Minibinder edits against Lactobacillus 50S ribosomal protein L7

Target sequence: MHNRKKIINFLGLIQRAGKIVSGTDLVVSSIKTGKVKLVIIASDLSKATRQEIEALAQKKGLPIIDEFSELEISQAIGKTRKVLAVSDLGFSKAIQKKLNEGV

Starting binder sequence: DEEEVRRFKRYLLRRARRLLRRVRRERERRAERDGDEEIDEALEEIEEGLEIMLRMIRQLEDGEEGMEVLEDLEEVLEVSEETFRELVRN

Here is the predicted structure of the unmutated complex.
């Protein structure tokens, strides 16, 4: 509830830090090059695209967050996007901590 | 209030700079020895993240919107401190 809005605002902060990779193709290529620390996929992403990204992320041992809709993700970063990646270790761990504290 | 924001900003700058110094010192210590490449990479990433955080804090306006950003950055700093402690224990 409050935690959801806080996480969405936090994604905006990461965007301002320059540590968001956005867009399906760019995220996929970034996962392959090893710069990604966390993947975020829209909860309403197509099954085919979700499966492709999940397989790639699993191969690389990357965490995935899939709790937010395309609308919420897009509001967070100010662009229409279904797939994001976080490229900073500290921000990545902080998001995961916020989710685990989600009471 | 702008005084509270400025005070918190100064506190976080001091705390982040202290961690940055510890990270840099640890990286120097490990460079003189046969280190674990995975740990060395993680320390480098923490250092980079701290440098970005310091820049963001210094650029923040002192208005009320700055307080929310500073609270978020404090959490990132806490996670970074915890991560650093875990790395040096191993």
């Amino acid at each position: 509830m409050h935690n959801r809005k806080k996480i969405i605002n936090f994604l905006g902060l990461i965007q301002r830090a320059g540590k968001i990779v956005s867009g399906t193709d760019l995220v996929v290529s970034s996962i392959k090059t090893g710069k990604v620390k966390l993947v975020i996929i829209a909860s309403d992403l197509s099954k085919a695209t979700r499966q492709e990204i999940e397989a790639l992320a699993q191969k690389k041992g990357l965490p995935i967050i899939d709790e937010f809709s395309e609308l919420e993700i897009s509001q967070a970063i100010g662009k229409t996007r279904k797939v994001l990646a976080v490229s900073d270790l500290g921000f990545s761990k902080a998001i995961q901590k916020k989710l685990n504290e989600g009471v | 209030d702008e005084e509270e924001v400025r005070r918190f900003k100064r506190y976080l700058l001091r705390r982040a700079r202290r961690l940055l110094r510890r990270v840099r010192r640890e990286r120097e210590r490990r460079a003189e020895r046969d280190g674990d490449e995975e740990i060395d990479e993680a320390l480098e990433e923490i250092e980079e993240g701290l440098e970005i955080m310091l820049r963001m804090i210094r650029q923040l306006e002192d208005g009320e919107e700055g307080m929310e950003v500073l609270e978020d950055l404090e959490e990132v700093l806490e996670v970074s401190e915890e991560t650093f402690r875990e790395l040096v224990r191993n």

The site on the target, 50S ribosomal protein L7 from Lactobacillus, was a mostly helical, nonpolar patch (F10, L13, A17, L89, G90, F91, A94). Its rim was largely basic (R16, K19, K37, K93, K97, K98), with acidic groups at D88 and E101. The 90-residue binder met it with helices 2 and 3.

Every structure and effect described here came from comparing computed models, and nothing was measured. Each round edited the best binder so far, called the parent, and was judged against it.

Round 1. The prediction was that I52M weakened binding. In helix 2, I52 had rested against target K19, and methionine reached A17 and F91 as well, while binder E48 lost its salt bridge to K19. The extra contacts brought no benefit, perhaps because a long, flexible side chain fitted this spot poorly. The edit was dropped.

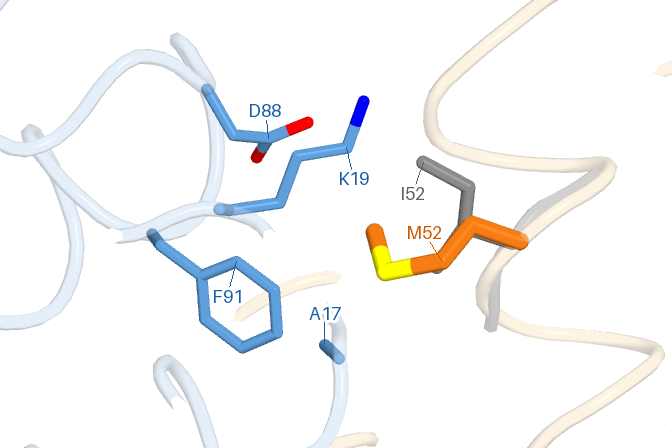
I52M, with the old side chain in gray, the new one in orange and target A17, K19, D88 and F91 in blue. Only one of the repeated predictions is pictured each time, with dashes for its possible hydrogen bonds; the description keeps to bonds found in a majority of the models.

Round 2. For E48D/V76L, the computed binding outlook was strongly negative. In the parent, E48 had paired with target K19, and V76 in helix 3 had sat against target F10, G90 and F91. The variant could not be placed reliably on the target. Leucine may have been too large for the valine's niche, but the two edits were not separated, and neither was kept.

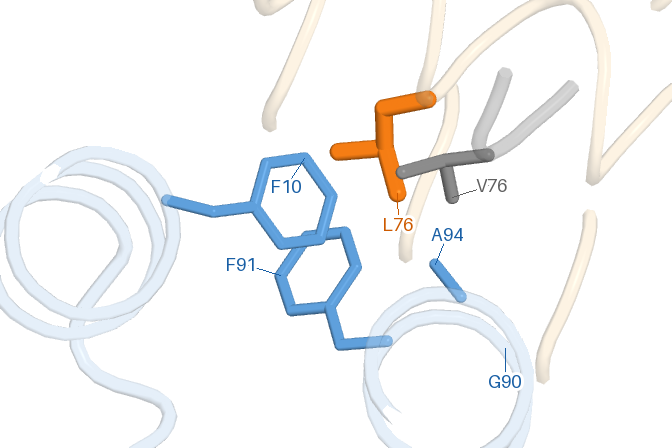
V76L beside target F10, G90, F91 and A94.

Round 3. The G49T edit was predicted to help binding greatly. G49, in helix 2, had only grazed target D88. Threonine hydrogen-bonded to D88 and to the backbone of G90, and lay against D88, G90 and F91. Binder I52 also gained contact with target F91. Threonine probably filled a gap left by glycine, offering a hydroxyl to the polar groups and a methyl to the nonpolar surface. This variant became the parent.

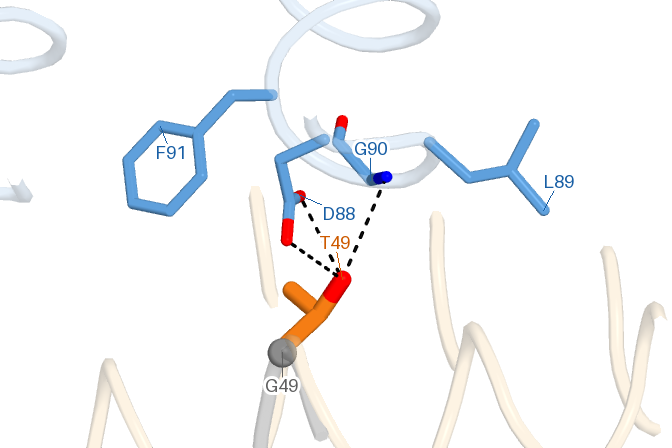
G49T beside target D88, L89, G90 and F91.

Round 4. The binder with V76I/V79I was expected to bind far less tightly than the parent. I76 still touched target F10 and F91 but lost G90, while I79 kept the valine's contacts with target K93 and A94. Elsewhere, binder T49 lost its hydrogen bond to the G90 backbone, and binder E45 and L73 lost contact with target L89 and F91, respectively. The added bulk may have wedged the helices away from the patch, though neither edit could be blamed alone. Both were discarded.

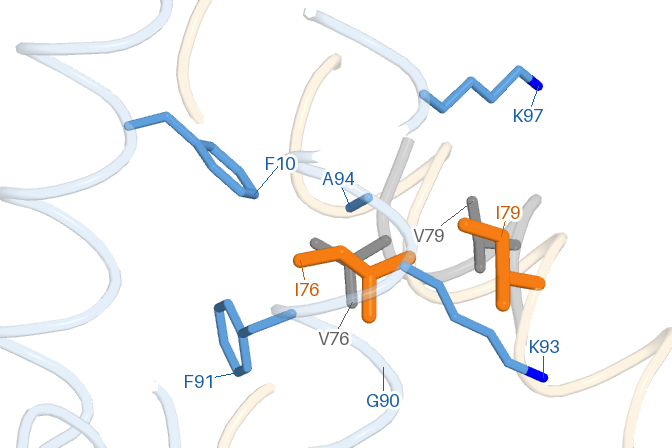
V76I/V79I with target F10, G90, F91, K93, A94 and K97.

Round 5. The prediction was that E78Q left binding about the same. Glutamate and glutamine alike only brushed target K97, which suggested that this helix 3 position lay at the margin of the interface. Binder E82 gained a salt bridge to K97, and binder D72 lost contact with target L13. The parent was retained.

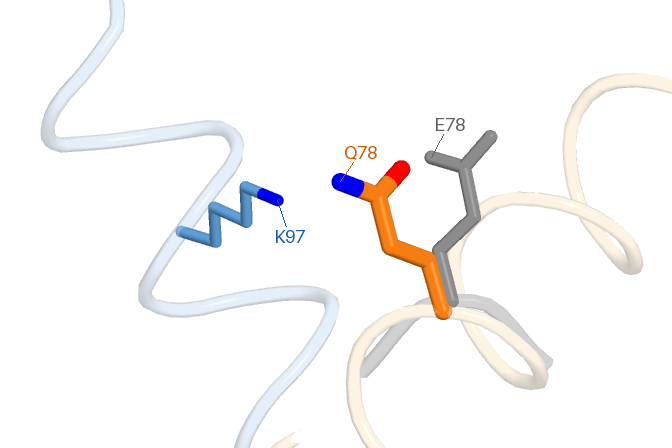
E78Q near target K97.

Round 6. With L73N/E78R, the modelled binding outlook was much poorer. L73 had leaned on target F91, E78 had hardly reached target K97, and the variant had no dependable bound arrangement. A polar asparagine beside an aromatic ring was a plausible cause, although L73N was not tested alone. Neither edit was carried forward.

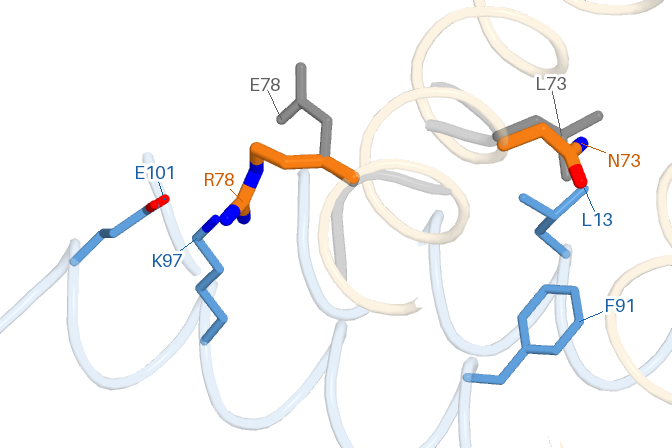
L73N/E78R laid onto the parent's pose, with target L13, F91, K97 and E101.

Round 7. The E45L/D72H edits were predicted to hurt binding badly. E45 had formed a salt bridge with target K37 and touched L89, while D72 had paired with target K98 and touched F10 and L13. No trustworthy complex emerged for the variant. Removing both negative charges probably cost attraction to the basic rim, but each edit's share was unknown. The parent stayed.

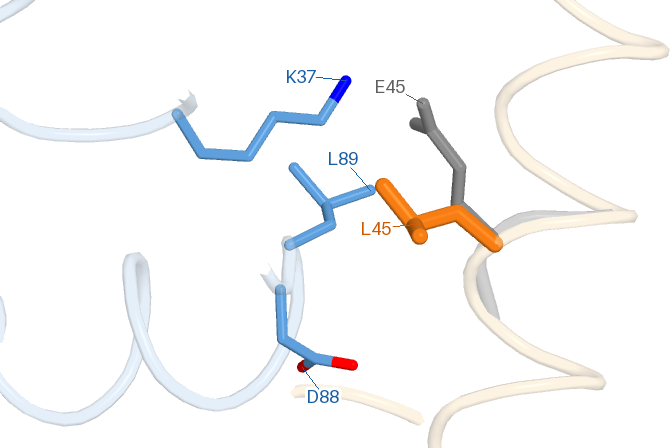
E45L laid onto the parent's pose, with target K37, D88 and L89.

Round 8. The binder with A42S/E48Q was expected to bind about as tightly as the parent. A42 had scarcely met target L89, and E48 had formed a salt bridge with target K19. Neither new residue kept a consistent contact with the target, so that bridge appeared to contribute little. The edits were not adopted.

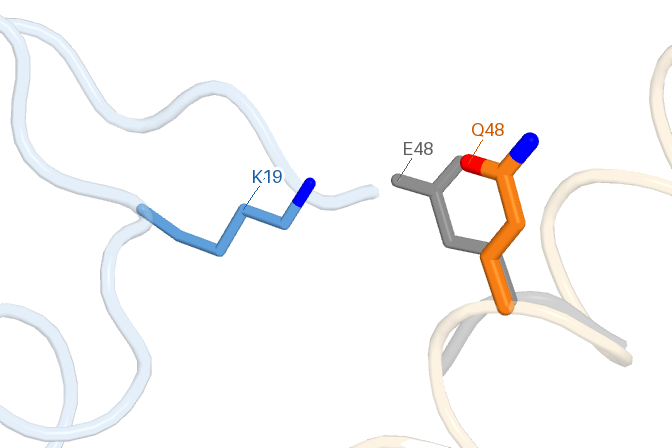
E48Q near target K19.

Round 9. The prediction was that E48A left binding essentially unchanged. Alanine gave up the salt bridge to target K19 and made no lasting contact in its place. This single edit confirmed that the pairing was dispensable in the model, as often happens where water competes for charged groups. The parent kept E48.

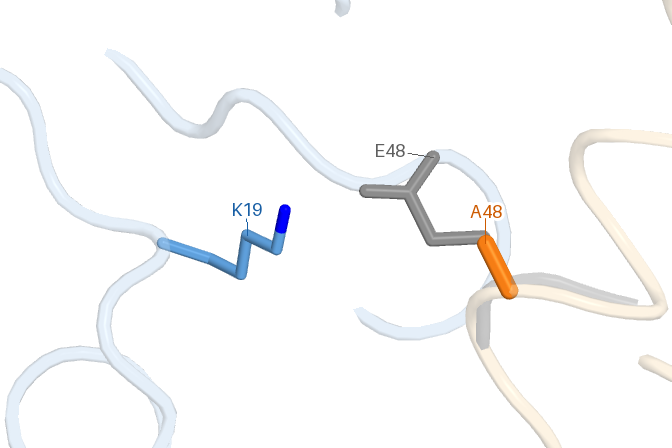
E48A near target K19.

Round 10. For E75Y, the computed binding outlook was neutral. E75, in helix 3, had lain against target K98 and formed a salt bridge with it, but also sat near the like charge of target E101. Tyrosine spread over A94, K97 and K98, and hydrogen-bonded to E101 and the K98 backbone. Binder E82 gained a bridge to K97, and binder D72 lost target L13. Gains and losses may have cancelled, and the edit was not kept.

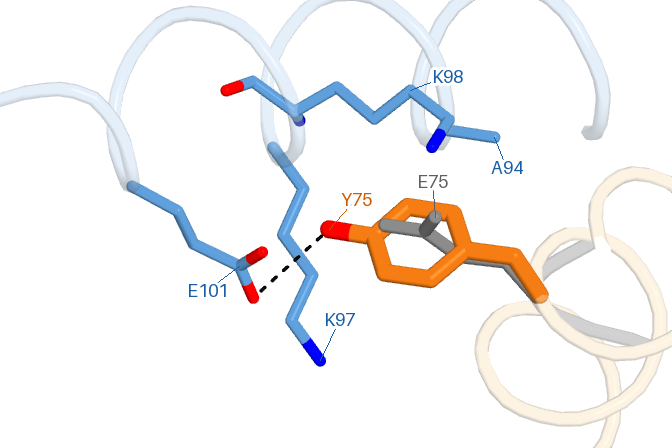
E75Y with target A94, K97, K98 and E101.

Round 11. The E45R edit was predicted to hurt binding severely. Arginine kept the contact with target L89 but lost the salt bridge to target K37. Binder E48 and D72 also parted from target K19 and L13, respectively, losses that earlier rounds had tolerated. The likelier cause was therefore the swap of an attractive charge for a repulsive one near K37. The edit was dropped.

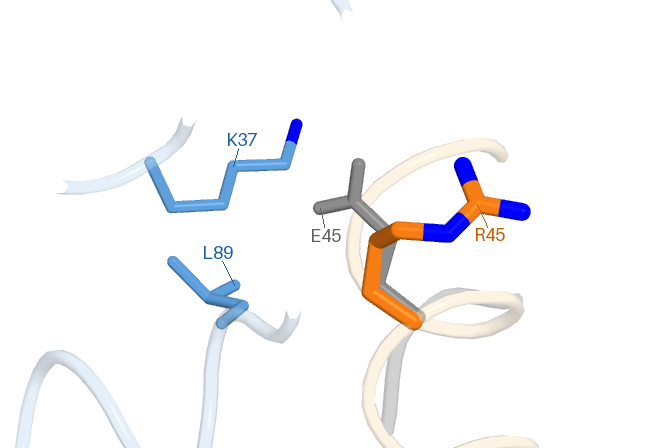
E45R with target K37 and L89.

Round 12. The binder with E75R was expected to bind much more weakly than the parent. E75 had paired with target K98, and the variant found no well-defined position on the target, so its contacts could not be read. Since uncharged tyrosine had been tolerated here, a positive charge near target K97 and K98 seemed a better explanation than the missing salt bridge. The parent was retained.

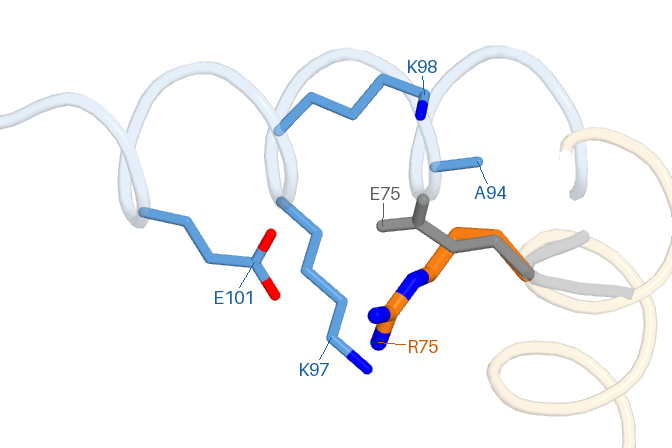
E75R laid onto the parent's pose, with target A94, K97, K98 and E101.

Round 13. The prediction was that I52T strengthened binding. Threonine touched target A17, K19 and F91, just as isoleucine had in the parent, and binder V69 gained contact with target L13. The contacts at position 52 did not themselves explain the gain. Taken with the methionine result, it suggested that a smaller side chain let the binder settle more comfortably. This variant became the parent, carrying G49T/I52T.

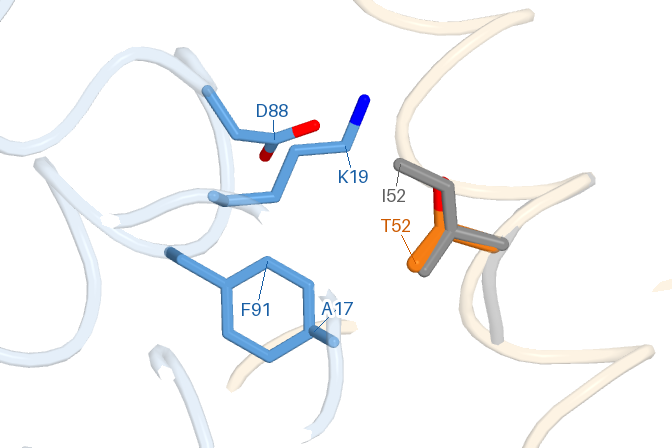
I52T beside target A17, K19, D88 and F91.

Round 14. With E48K/E78R, the modelled binding outlook was about the same. K48 lost the glutamate's bridge to target K19 and only skimmed target D88, while R78 stayed at the fringe of target K97. Binder V69 lost target L13, and binder E75 lost both its packing and its salt bridge with target K98. The tolerance of E78R here pointed to L73N as the likelier problem in round 6. Neither edit was kept.

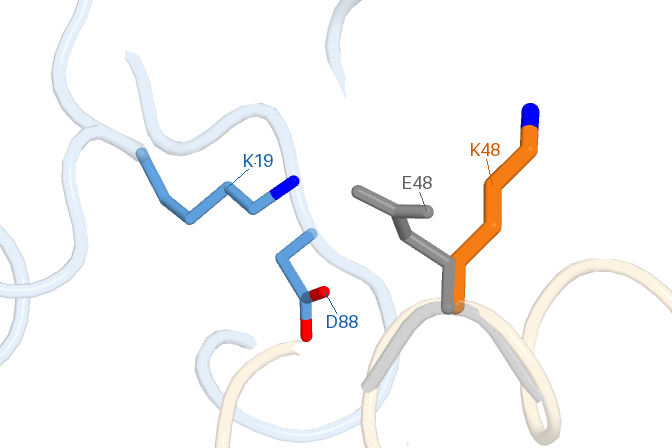
E48K near target K19 and D88.

Round 15. The V69I edit was predicted to be neutral for binding. Valine and isoleucine both rested on target L13, and binder E65 gained a salt bridge to target R16. This helix 3 position apparently had room for a little more bulk but drew no benefit from it. The parent kept V69.

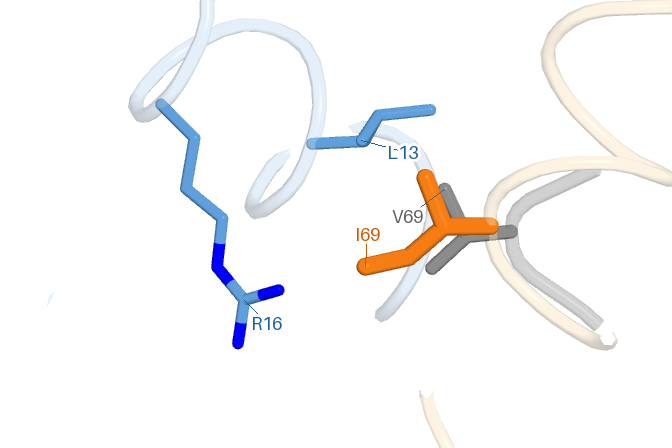
V69I with target L13 and R16.

Round 16. The binder with R27F/M53I was expected to bind more tightly than the parent. Position 27, in helix 1, had no stable target contact before or after. In helix 2, M53 had just reached target F91, and I53 made no regular contact. Nearby, binder M56 gained contact with target R16. The edited residues' own contacts did not explain the result. An indirect effect on the binder's helices was possible, and neither edit could be credited alone. Both were kept.

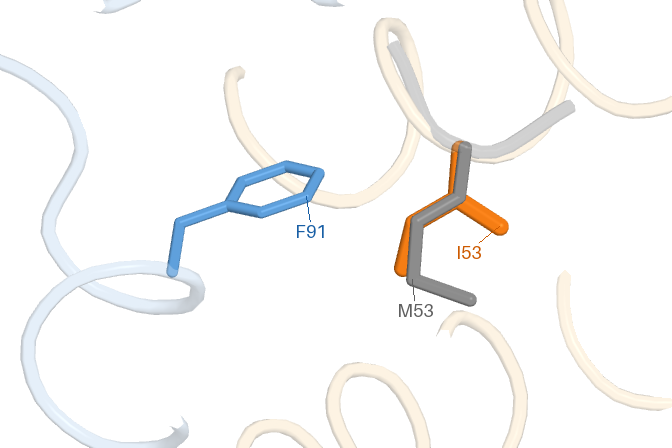
M53I near target F91.

The best design overall carried R27F/G49T/I52T/M53I. It was predicted to bind far better than the starting binder, and its interface was modelled with confidence.

Final binder sequence: DEEEVRRFKRYLLRRARRLLRRVRREFERRAERDGDEEIDEALEEIEETLETILRMIRQLEDGEEGMEVLEDLEEVLEVSEETFRELVRN

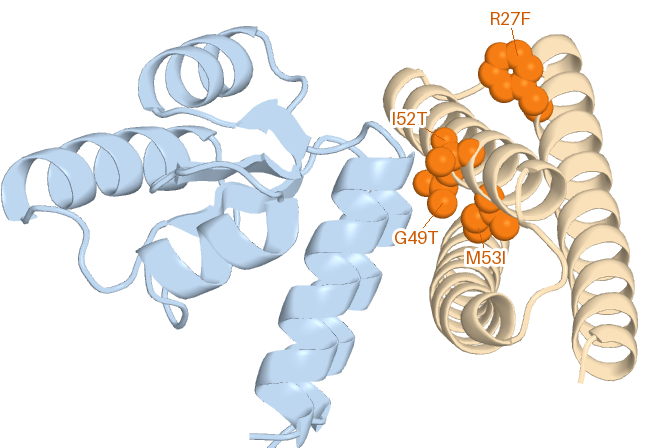
The final complex, with the target in pale blue, the binder in pale orange and the side chains changed by R27F/G49T/I52T/M53I as orange spheres.

Against this target, the predictions favored compact side chains around target G90 and F91. The clearest gain came from threonine at binder position 49, which combined packing with hydrogen bonds to target D88 and the G90 backbone. At binder position 52, threonine did better than isoleucine, and methionine did worse. Nonpolar binder residues covered the rest of the patch: M56 and V69 at target L13, L73 and V76 at target F91, and V79 at target K93 and A94. F27 and I53 were favored as a pair, for unclear reasons.

At the basic rim, the predictions favored an acidic side chain at binder position 45, facing target K37, and glutamate or tyrosine at 75, facing target K98. Binder D72 also paired with K98 and seemed worth keeping, although it was never edited alone. Binder positions 48 and 78 tolerated neutral and even positive side chains. The clearest thing to avoid was arginine at 45 or 75. On the weaker evidence of paired edits, the predictions also disfavored extra bulk at 76 and 79 and a polar residue at 73.